Fitting a minibinder to a 4Fe-4S dicluster protein

A surface that mixes hydrophobic side chains with amides and positive charges poses a chemical problem: a binder has to cover the greasy parts without burying polar groups that have no partner. The site considered here, on a 4Fe-4S dicluster domain-containing protein from a Candidatus Lokiarchaeota archaeon, is such a surface, and the binder is a helical minibinder of 91 residues. All structures and binding effects described here are computed rather than measured.

The target sequence, possibly one domain of the full protein: MKRLKINEKRCTGCTQCILVCPINLQIEPKLKQGVIPPKKDSKTDLIMRVINGKTTLIHPEYCYNKDFDFECERCVKICPTGAFQIIDEE

The starting binder: SDEDRAKYKQLYKKFKKKFGLSDFDADHIANSALAIMKQLGVSQKLAVKAFNKAVNKHADELKQTDDIDEKIDIKQKIHKDGYDEIERELS

A model of the two together, with the target as the first chain:
């Protein structure tokens, strides 16, 4: 089973991953560069947000083996520092 | 850091103006250049020189595509070409 992980030490907080994520866009279709996404209930929040200058994974379980049922590498590919990994667990 | 933010703003403005990039694309390219500068410990002057060449190779394609996955692939090519050009200049 694949799982999304982030190395926060590499993250610059550029928000590129947040803006391209199809799960984030499904939850908040009006994501914009330079605009903090609206607060949401923790159970229905974005898969990831910038918190304290770093991208934080709120719902990494939505990737690959969740109700969205798709495979995606956008955040891995777009990250300029290579902070994201897709790891096989199990 | 405040220093990294200042460098980011300078890189963003230079690449956006020079290549007529969207805010989204200019943001990525500026972050890409800054990340490599920190990784390799090189000057902003060298990074700008290298990324001008790397971006110039792909800028028309990047600006003409609306598909986000294609844009990501082009940005990866720019990142790789910028990195390779910096290494070439150091050798």
């Amino acid at each position: 089973m694949k799982r999304l992980k982030i190395n926060e030490k590499r993250c610059t907080g550029c928000t590129q991953c947040i803006l391209v994520c199809p799960i984030n866009l499904q939850i908040e279709p009006k994501l914009k560069q330079g605009v903090i996404p609206p607060k949401k209930d923790s159970k229905t929040d974005l898969i990831m947000r910038v918190i304290n200058g770093k991208t934080t994974l709120i719902h990494p379980e939505y990737c690959y083996n969740k109700d969205f049922d798709f495979e995606c590498e956008r955040c891995v590919k777009i990250c300029p520092t290579g902070a994201f990994q897709i790891i096989d667990e199990e | 850091s405040d220093e990294d933010r200042a460098k980011y703003k300078q890189l963003y403005k230079k690449f956006k103006k020079k290549f007529g990039l969207s805010d989204f694309d200019a943001d990525h390219i500026a972050n890409s250049a800054l990340a490599i500068m920190k990784q390799l410990g090189v000057s902003q002057k060298l990074a700008v020189k290298a990324f001008n060449k790397a971006v110039n190779k792909h800028a028309d394609e990047l600006k003409q595509t609306d598909d986000i996955d294609e844009k990501i692939d082009i940005k990866q090519k720019i990142h790789k070409d910028g990195y390779d050009e910096i290494e070439r200049e150091l050798s």

Two binder helices form the starting interface. On helix 2, F24 lies against target Q16, L19 and V20, D27 and H28 hydrogen-bond to target Q16 and the target I78 backbone respectively, and N31 meets target C14 and P80. On helix 4, I68 and I72 together cover target V20, R74, K77 and I78, D69 forms a salt bridge with target R74, and Q76 touches target K77.

Each trial alters the parent sequence, meaning the best design so far, and is compared with it. Residues belong to the binder unless marked as the target's.

Trial 1. S32Y enlarges a helix 2 serine that only grazes target P80. With S32Y, the binder is predicted to hold the target less firmly. The tyrosine does rest on target P80, but F24 loses contact with target Q16, so the ring may gain its place at the expense of packing elsewhere on the helix. The starting design remains the parent.

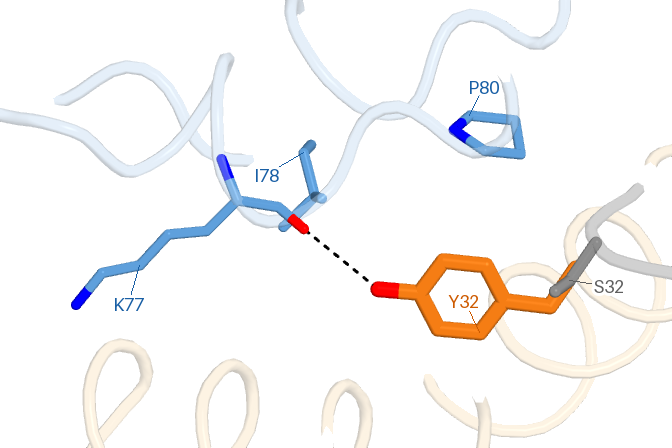
S32Y beside target K77, I78 and P80, with the old side chain in gray, the new one in orange and target residues in blue. The close-ups each come from a single predicted structure, whose polar contacts are dashed; the text counts only contacts that most of the models share.

Trial 2. N31H changes the asparagine against target C14 and P80, and Q76R the glutamine against target K77. Following these substitutions, the target is expected to be bound better than by the parent sequence. H31 touches target C14, R76 stays on target K77, and D73 gains a salt bridge to that lysine, although F24 leaves target Q16. The new charge pair may help, but neither substitution can be credited alone. Both are carried forward.

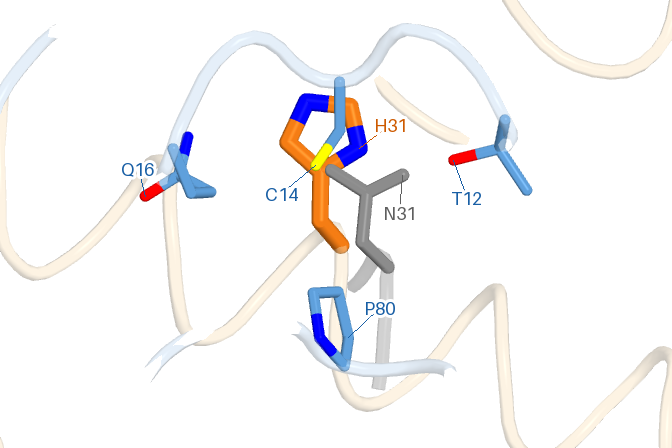
N31H among target T12, C14, Q16 and P80.

Trial 3. D27N neutralizes the aspartate that hydrogen-bonds to target Q16 and touches target Q33, while H31G removes the ring lying on target C14. The predicted consequence for complex formation is a loss. N27 keeps only target Q33, G31 scarcely reaches target P80, and the D73 salt bridge disappears. New contacts from D23 to target Q33 and from F24 to target Q16 apparently do not compensate, and the pair is discarded.

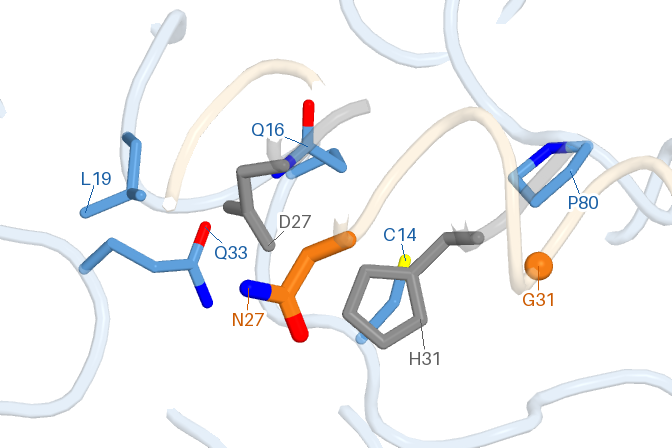
D27N and H31G with target C14, Q16, L19, Q33 and P80.

Trial 4. H28N shortens a histidine that lies against target Q16 and I78 and hydrogen-bonds to the latter's backbone. With H28N, the modelled binder holds the target less firmly. Asparagine preserves the hydrogen bond but not the packing against target I78, and D73 loses its salt bridge. The ring probably supplies useful surface as well as a polar group, and H28 stays.

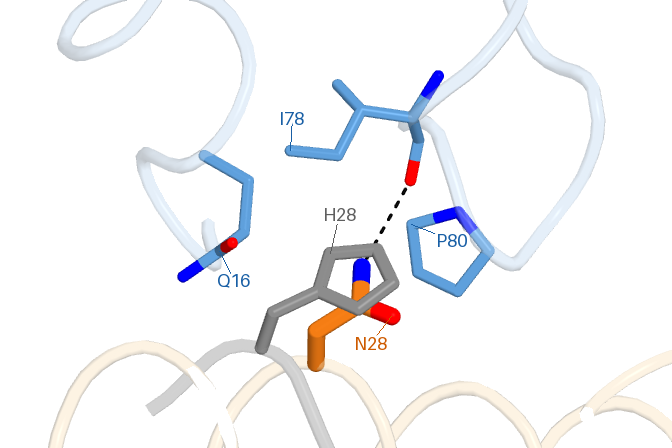
H28N near target Q16, I78 and P80.

Trial 5. I68M puts a flexible, unbranched side chain in place of the helix 4 isoleucine on target V20 and R74. Following I68M, the target is predicted to be bound about as well as by the parent sequence. Methionine reaches the same residues, suggesting that a similarly sized hydrophobic group can do the same job. The parent keeps I68.

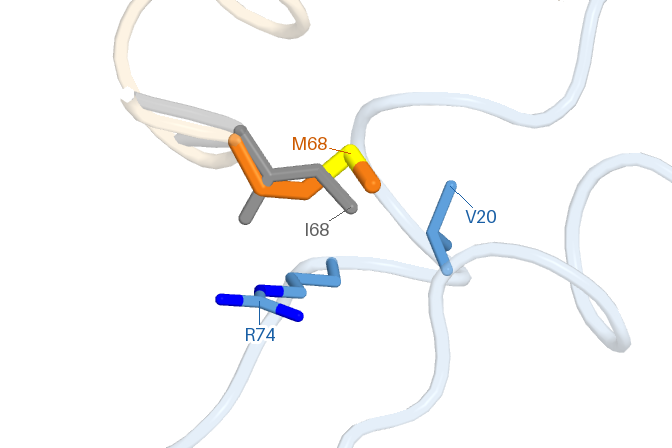
I68M beside target V20 and R74.

Trial 6. On helix 2, D23F replaces an aspartate that brushes target Q33, and A35G an alanine that rests on target P80. The computed consequence for binding is a large loss. The variant cannot be placed reliably on the target, so contacts offer no explanation. Glycine may destabilize the helix, or phenylalanine may suit the polar surroundings poorly. Neither is kept.

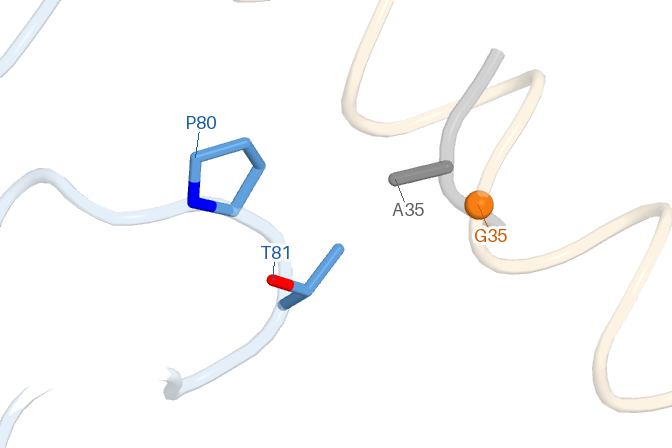
A35G near target P80 and T81.

Trial 7. D27N, now alone, turns the carboxylate that bonds to target Q16 and touches target Q33 into an amide. With D27N, the binder is predicted to hold the target more firmly. N27 keeps both interactions, D23 settles against target Q33, and F24 gains packing and a backbone hydrogen bond with target Q16. This closer fit seems to outweigh losing the D73 salt bridge and the contact between A35 and target P80. D27N joins the parent, and the result points to H31G as the liability in trial 3.

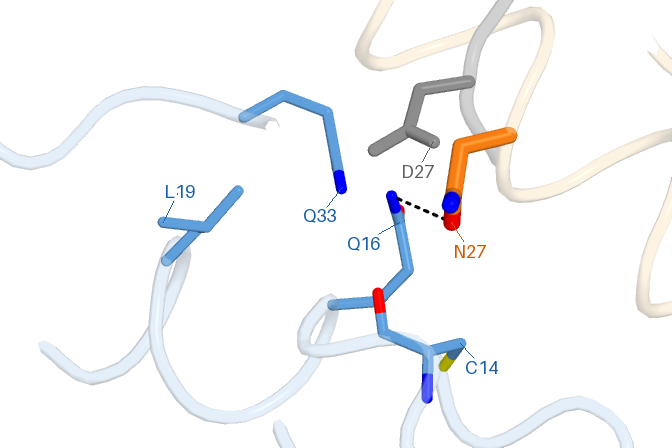
D27N with target C14, Q16, L19 and Q33.

Trial 8. I68T places a smaller, polar residue where isoleucine covers target V20 and R74. Following I68T, the target is expected to be bound far worse than by the parent sequence. Threonine touches the same partners, and the only contact lost is between D23 and target Q33, which hardly explains so large a change. Since methionine is tolerated, hydrophobic bulk is probably what threonine lacks. I68 stays.

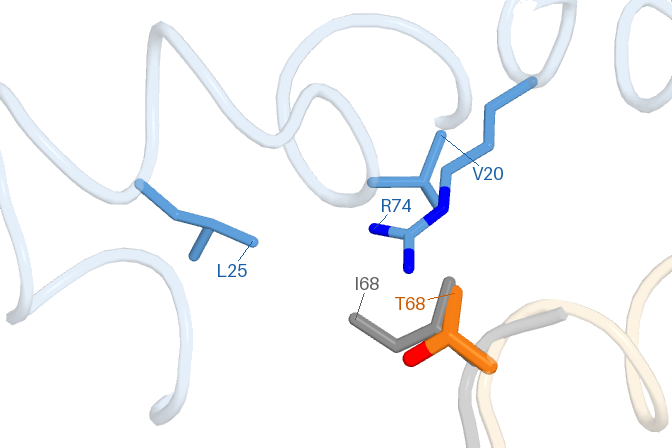
I68T near target V20, L25 and R74.

Trial 9. I72W enlarges an isoleucine now surrounded by target V20, R74, K77 and I78, and R76K replaces an arginine that lies along target K77 and hydrogen-bonds to its backbone. The predicted effect on complex formation is a large loss. No dependable bound arrangement emerges. Tryptophan may be too big for the space, or lysine may not reproduce the arginine's bond, and both are dropped.

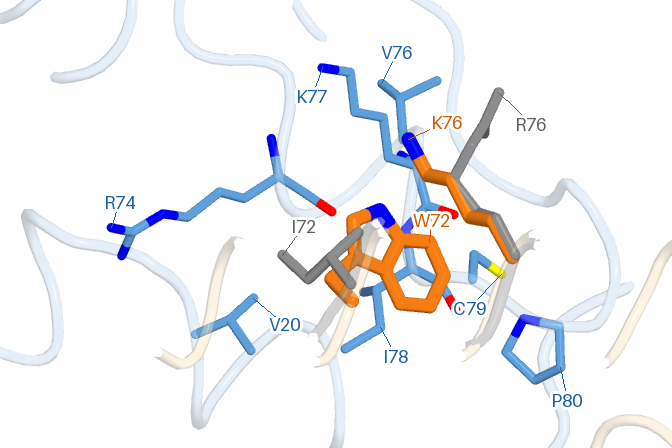
I72W and R76K, with the variant laid onto the earlier design's pose, near target V20, R74, K77, I78 and P80.

Trial 10. D4Y alters a helix 1 aspartate that has no consistent contact with the target. With D4Y, the modelled binder holds the target more firmly. The tyrosine reaches target T12, and its longer, aromatic side chain probably helps by extending the interface to helix 1 while leaving existing contacts intact. D4Y is carried forward.

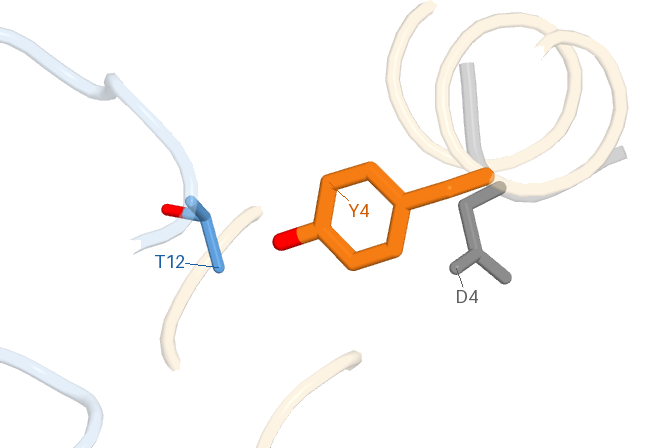
D4Y beside target T12.

Trial 11. N27F replaces the amide that bonds to target Q16 and touches target Q33, while I68L moves the branch point of the side chain on target V20 and R74. Following these substitutions, predicted binding is far worse than for the parent sequence. The binder shifts on the target, F27 only skims target Q16, and R76 loses its bond to the target K77 backbone. L68 keeps its partners, which casts suspicion on the missing amide without proving it responsible. The parent is unchanged.

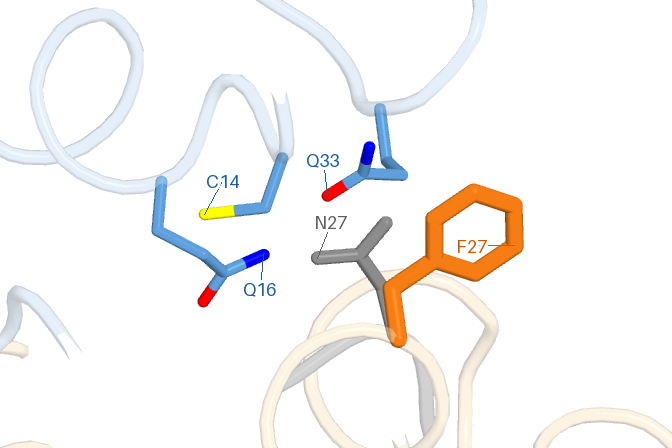
N27F with target C14, Q16 and Q33.

Trial 12. N27K puts a long, positive side chain where asparagine meets target Q16 and Q33, and I72F puts a ring where isoleucine meets target V20, R74, K77 and I78. The computed consequence for complex formation is a large loss. With no trustworthy model of the complex, the cause is uncertain, though crowding at position 72 and a mismatched polar group at position 27 are both plausible. Neither is kept.

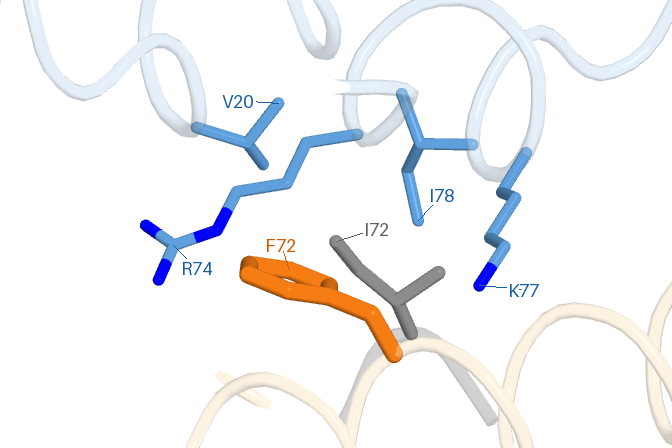
I72F among target V20, R74, K77 and I78.

Trial 13. F24Y adds a hydroxyl to the ring on target Q16, L19 and V20. H31Y enlarges a histidine that, in the current parent, hydrogen-bonds to target T12 and touches target C14 and P80. With both, the binder is predicted to hold the target far less firmly. Y24 makes only glancing contact with target L19 and V20, and Y31 lies on target C14 and Q33. A35 regains target P80, but D23 leaves target Q33, and N27 and K75 lose hydrogen bonds to target Q16. Either tyrosine could be disturbing the fit of helix 2, and both are discarded.

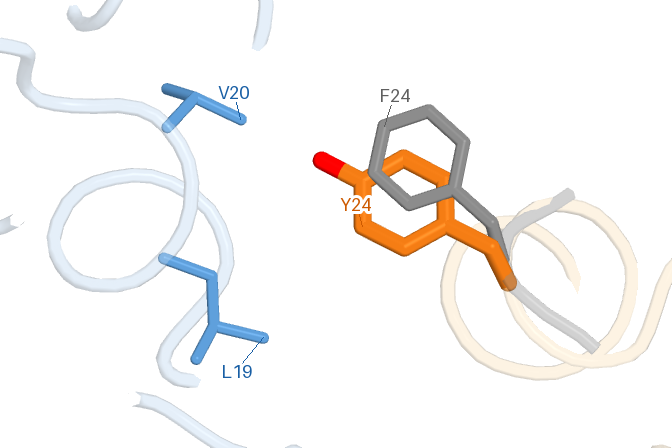
F24Y beside target L19 and V20, with the old binder laid onto the new pose.

Trial 14. H31K exchanges the ring that meets target T12, C14 and P80 for a flexible chain ending in a charge. Following H31K, the target is expected to be bound far worse than by the parent sequence. The variant's placement is too uncertain to read contacts from, but lysine probably cannot match histidine's compact combination of packing and hydrogen bonding. H31 stays.

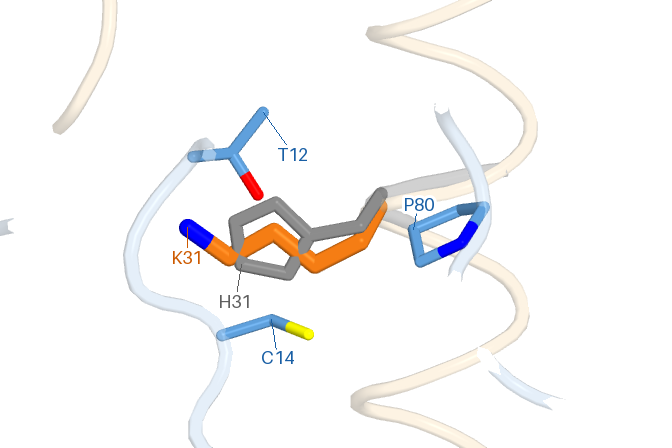
H31K near target T12, C14 and P80.

Trial 15. R76Y replaces the arginine that lies along target K77 and bonds to its backbone. The predicted consequence for binding is a loss. Tyrosine makes no such bond and hardly reaches the lysine, suggesting that arginine's length and flexible placement of hydrogen-bond donors are useful even beside another positive residue. R76 stays.

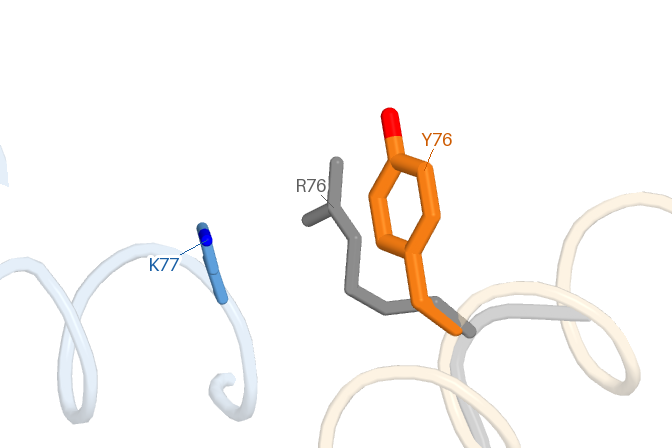
R76Y beside target K77.

Trial 16. I72R introduces a charge where isoleucine contacts target V20, R74, K77 and I78, while R76E reverses the charge of the residue bonded to the target K77 backbone. With this pair, the modelled binder holds the target far less firmly. It has no convincing docked position. Arginine would plausibly be repelled by target R74 and K77, and glutamate cannot donate a hydrogen bond as R76 does, but their effects cannot be separated. Both are dropped.

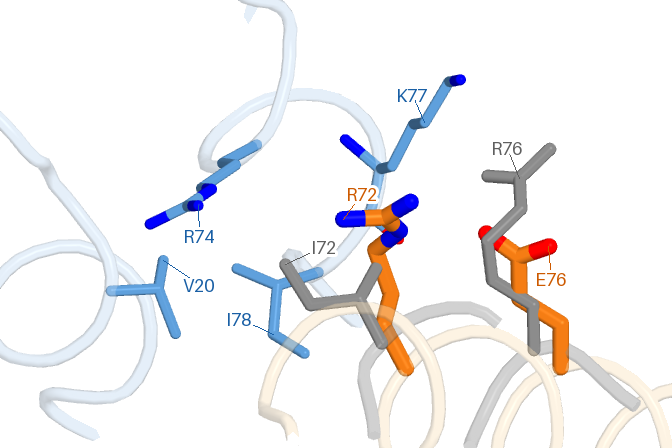
I72R and R76E with target V20, R74, K77 and I78.

Trial 17. Y4F removes the hydroxyl from the ring on target T12, and I72E places an acid at the position surrounded by target V20, R74, K77 and I78. Following these substitutions, predicted binding is far worse than for the parent sequence. No reliable complex is obtained. Burying a carboxylate against hydrophobic residues may cost more than nearby positive charges repay, although Y4F could also contribute. The parent is unchanged.

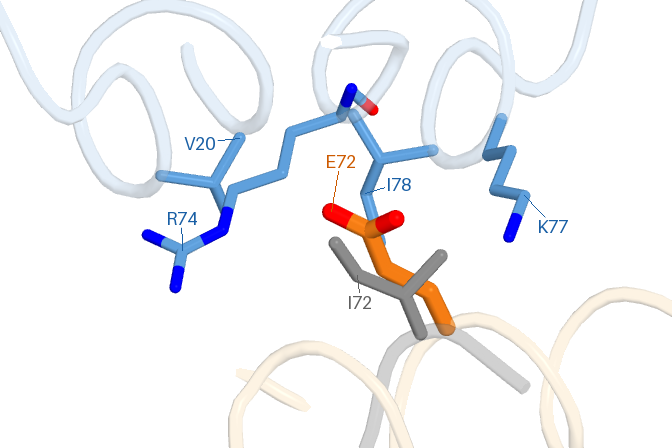
I72E among target V20, R74, K77 and I78.

Trial 18. H28N is tried in a parent that now carries Y4 and N27, where the histidine still touches target Q16 and I78 and bonds to the latter's backbone. The computed consequence for complex formation is a large loss. N28 retains only target Q16, F24 and N27 lose their hydrogen bonds to that glutamine, and D23 leaves target Q33. The loss exceeds that in trial 4, perhaps because the contacts gained with N27 depend on the histidine to position the helix. H28 stays.

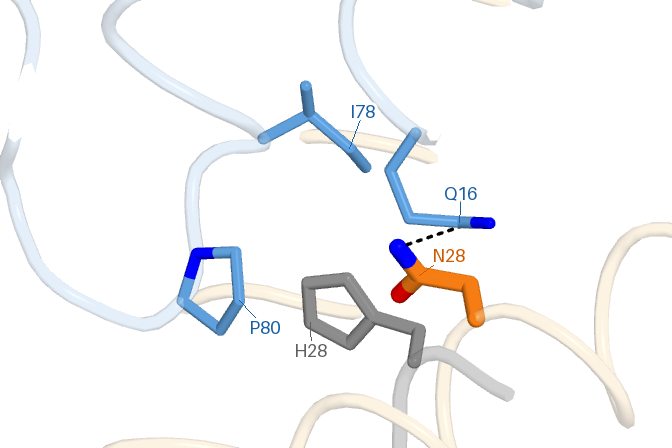
H28N with target Q16, I78 and P80.

The best design overall carries D4Y, D27N, N31H and Q76R. It is predicted to bind far better than the starting design, and its interface is modelled with confidence.

Its sequence: SDEYRAKYKQLYKKFKKKFGLSDFDANHIAHSALAIMKQLGVSQKLAVKAFNKAVNKHADELKQTDDIDEKIDIKRKIHKDGYDEIERELS

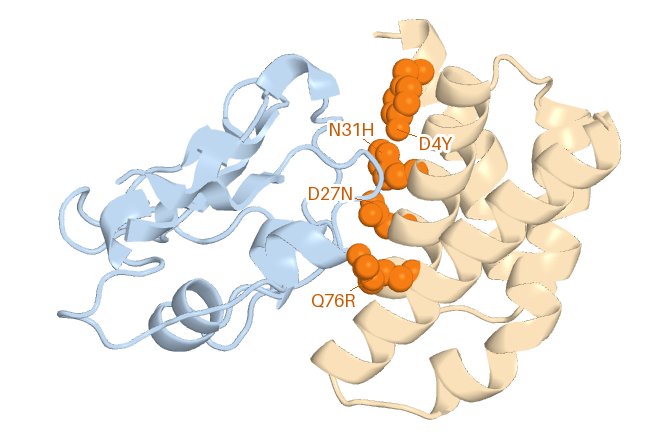
The whole final complex, with the target in pale blue, the binder in pale orange and the side chains that differ from the start as orange spheres.

On helix 2, the predictions favor side chains that combine close packing with hydrogen bonds. F24 covers target L19 and V20, while its backbone, the neutral amide of N27 and K75 from helix 4 all bond to target Q16. Histidine is preferred at position 28, against target I78, and at position 31, among target T12, C14 and P80. A tyrosine at position 4 of helix 1 extends the interface at target T12.

On helix 4, they favor medium-sized hydrophobic residues over target V20 and its neighbors: isoleucine or methionine at position 68 and isoleucine at position 72. Charged residues flank this patch, with D69 pairing with target R74 and R76 reaching the target K77 backbone.

The predictions argue against threonine at position 68, asparagine at 28, lysine or glycine at 31, and tyrosine at 32 or 76. Every variant with an aromatic or charged residue at position 72 also has far worse predicted binding, as do those with phenylalanine or lysine at 27 or tyrosine at 24. Each of these carries a second substitution, so they are best treated as suspects to avoid rather than established causes.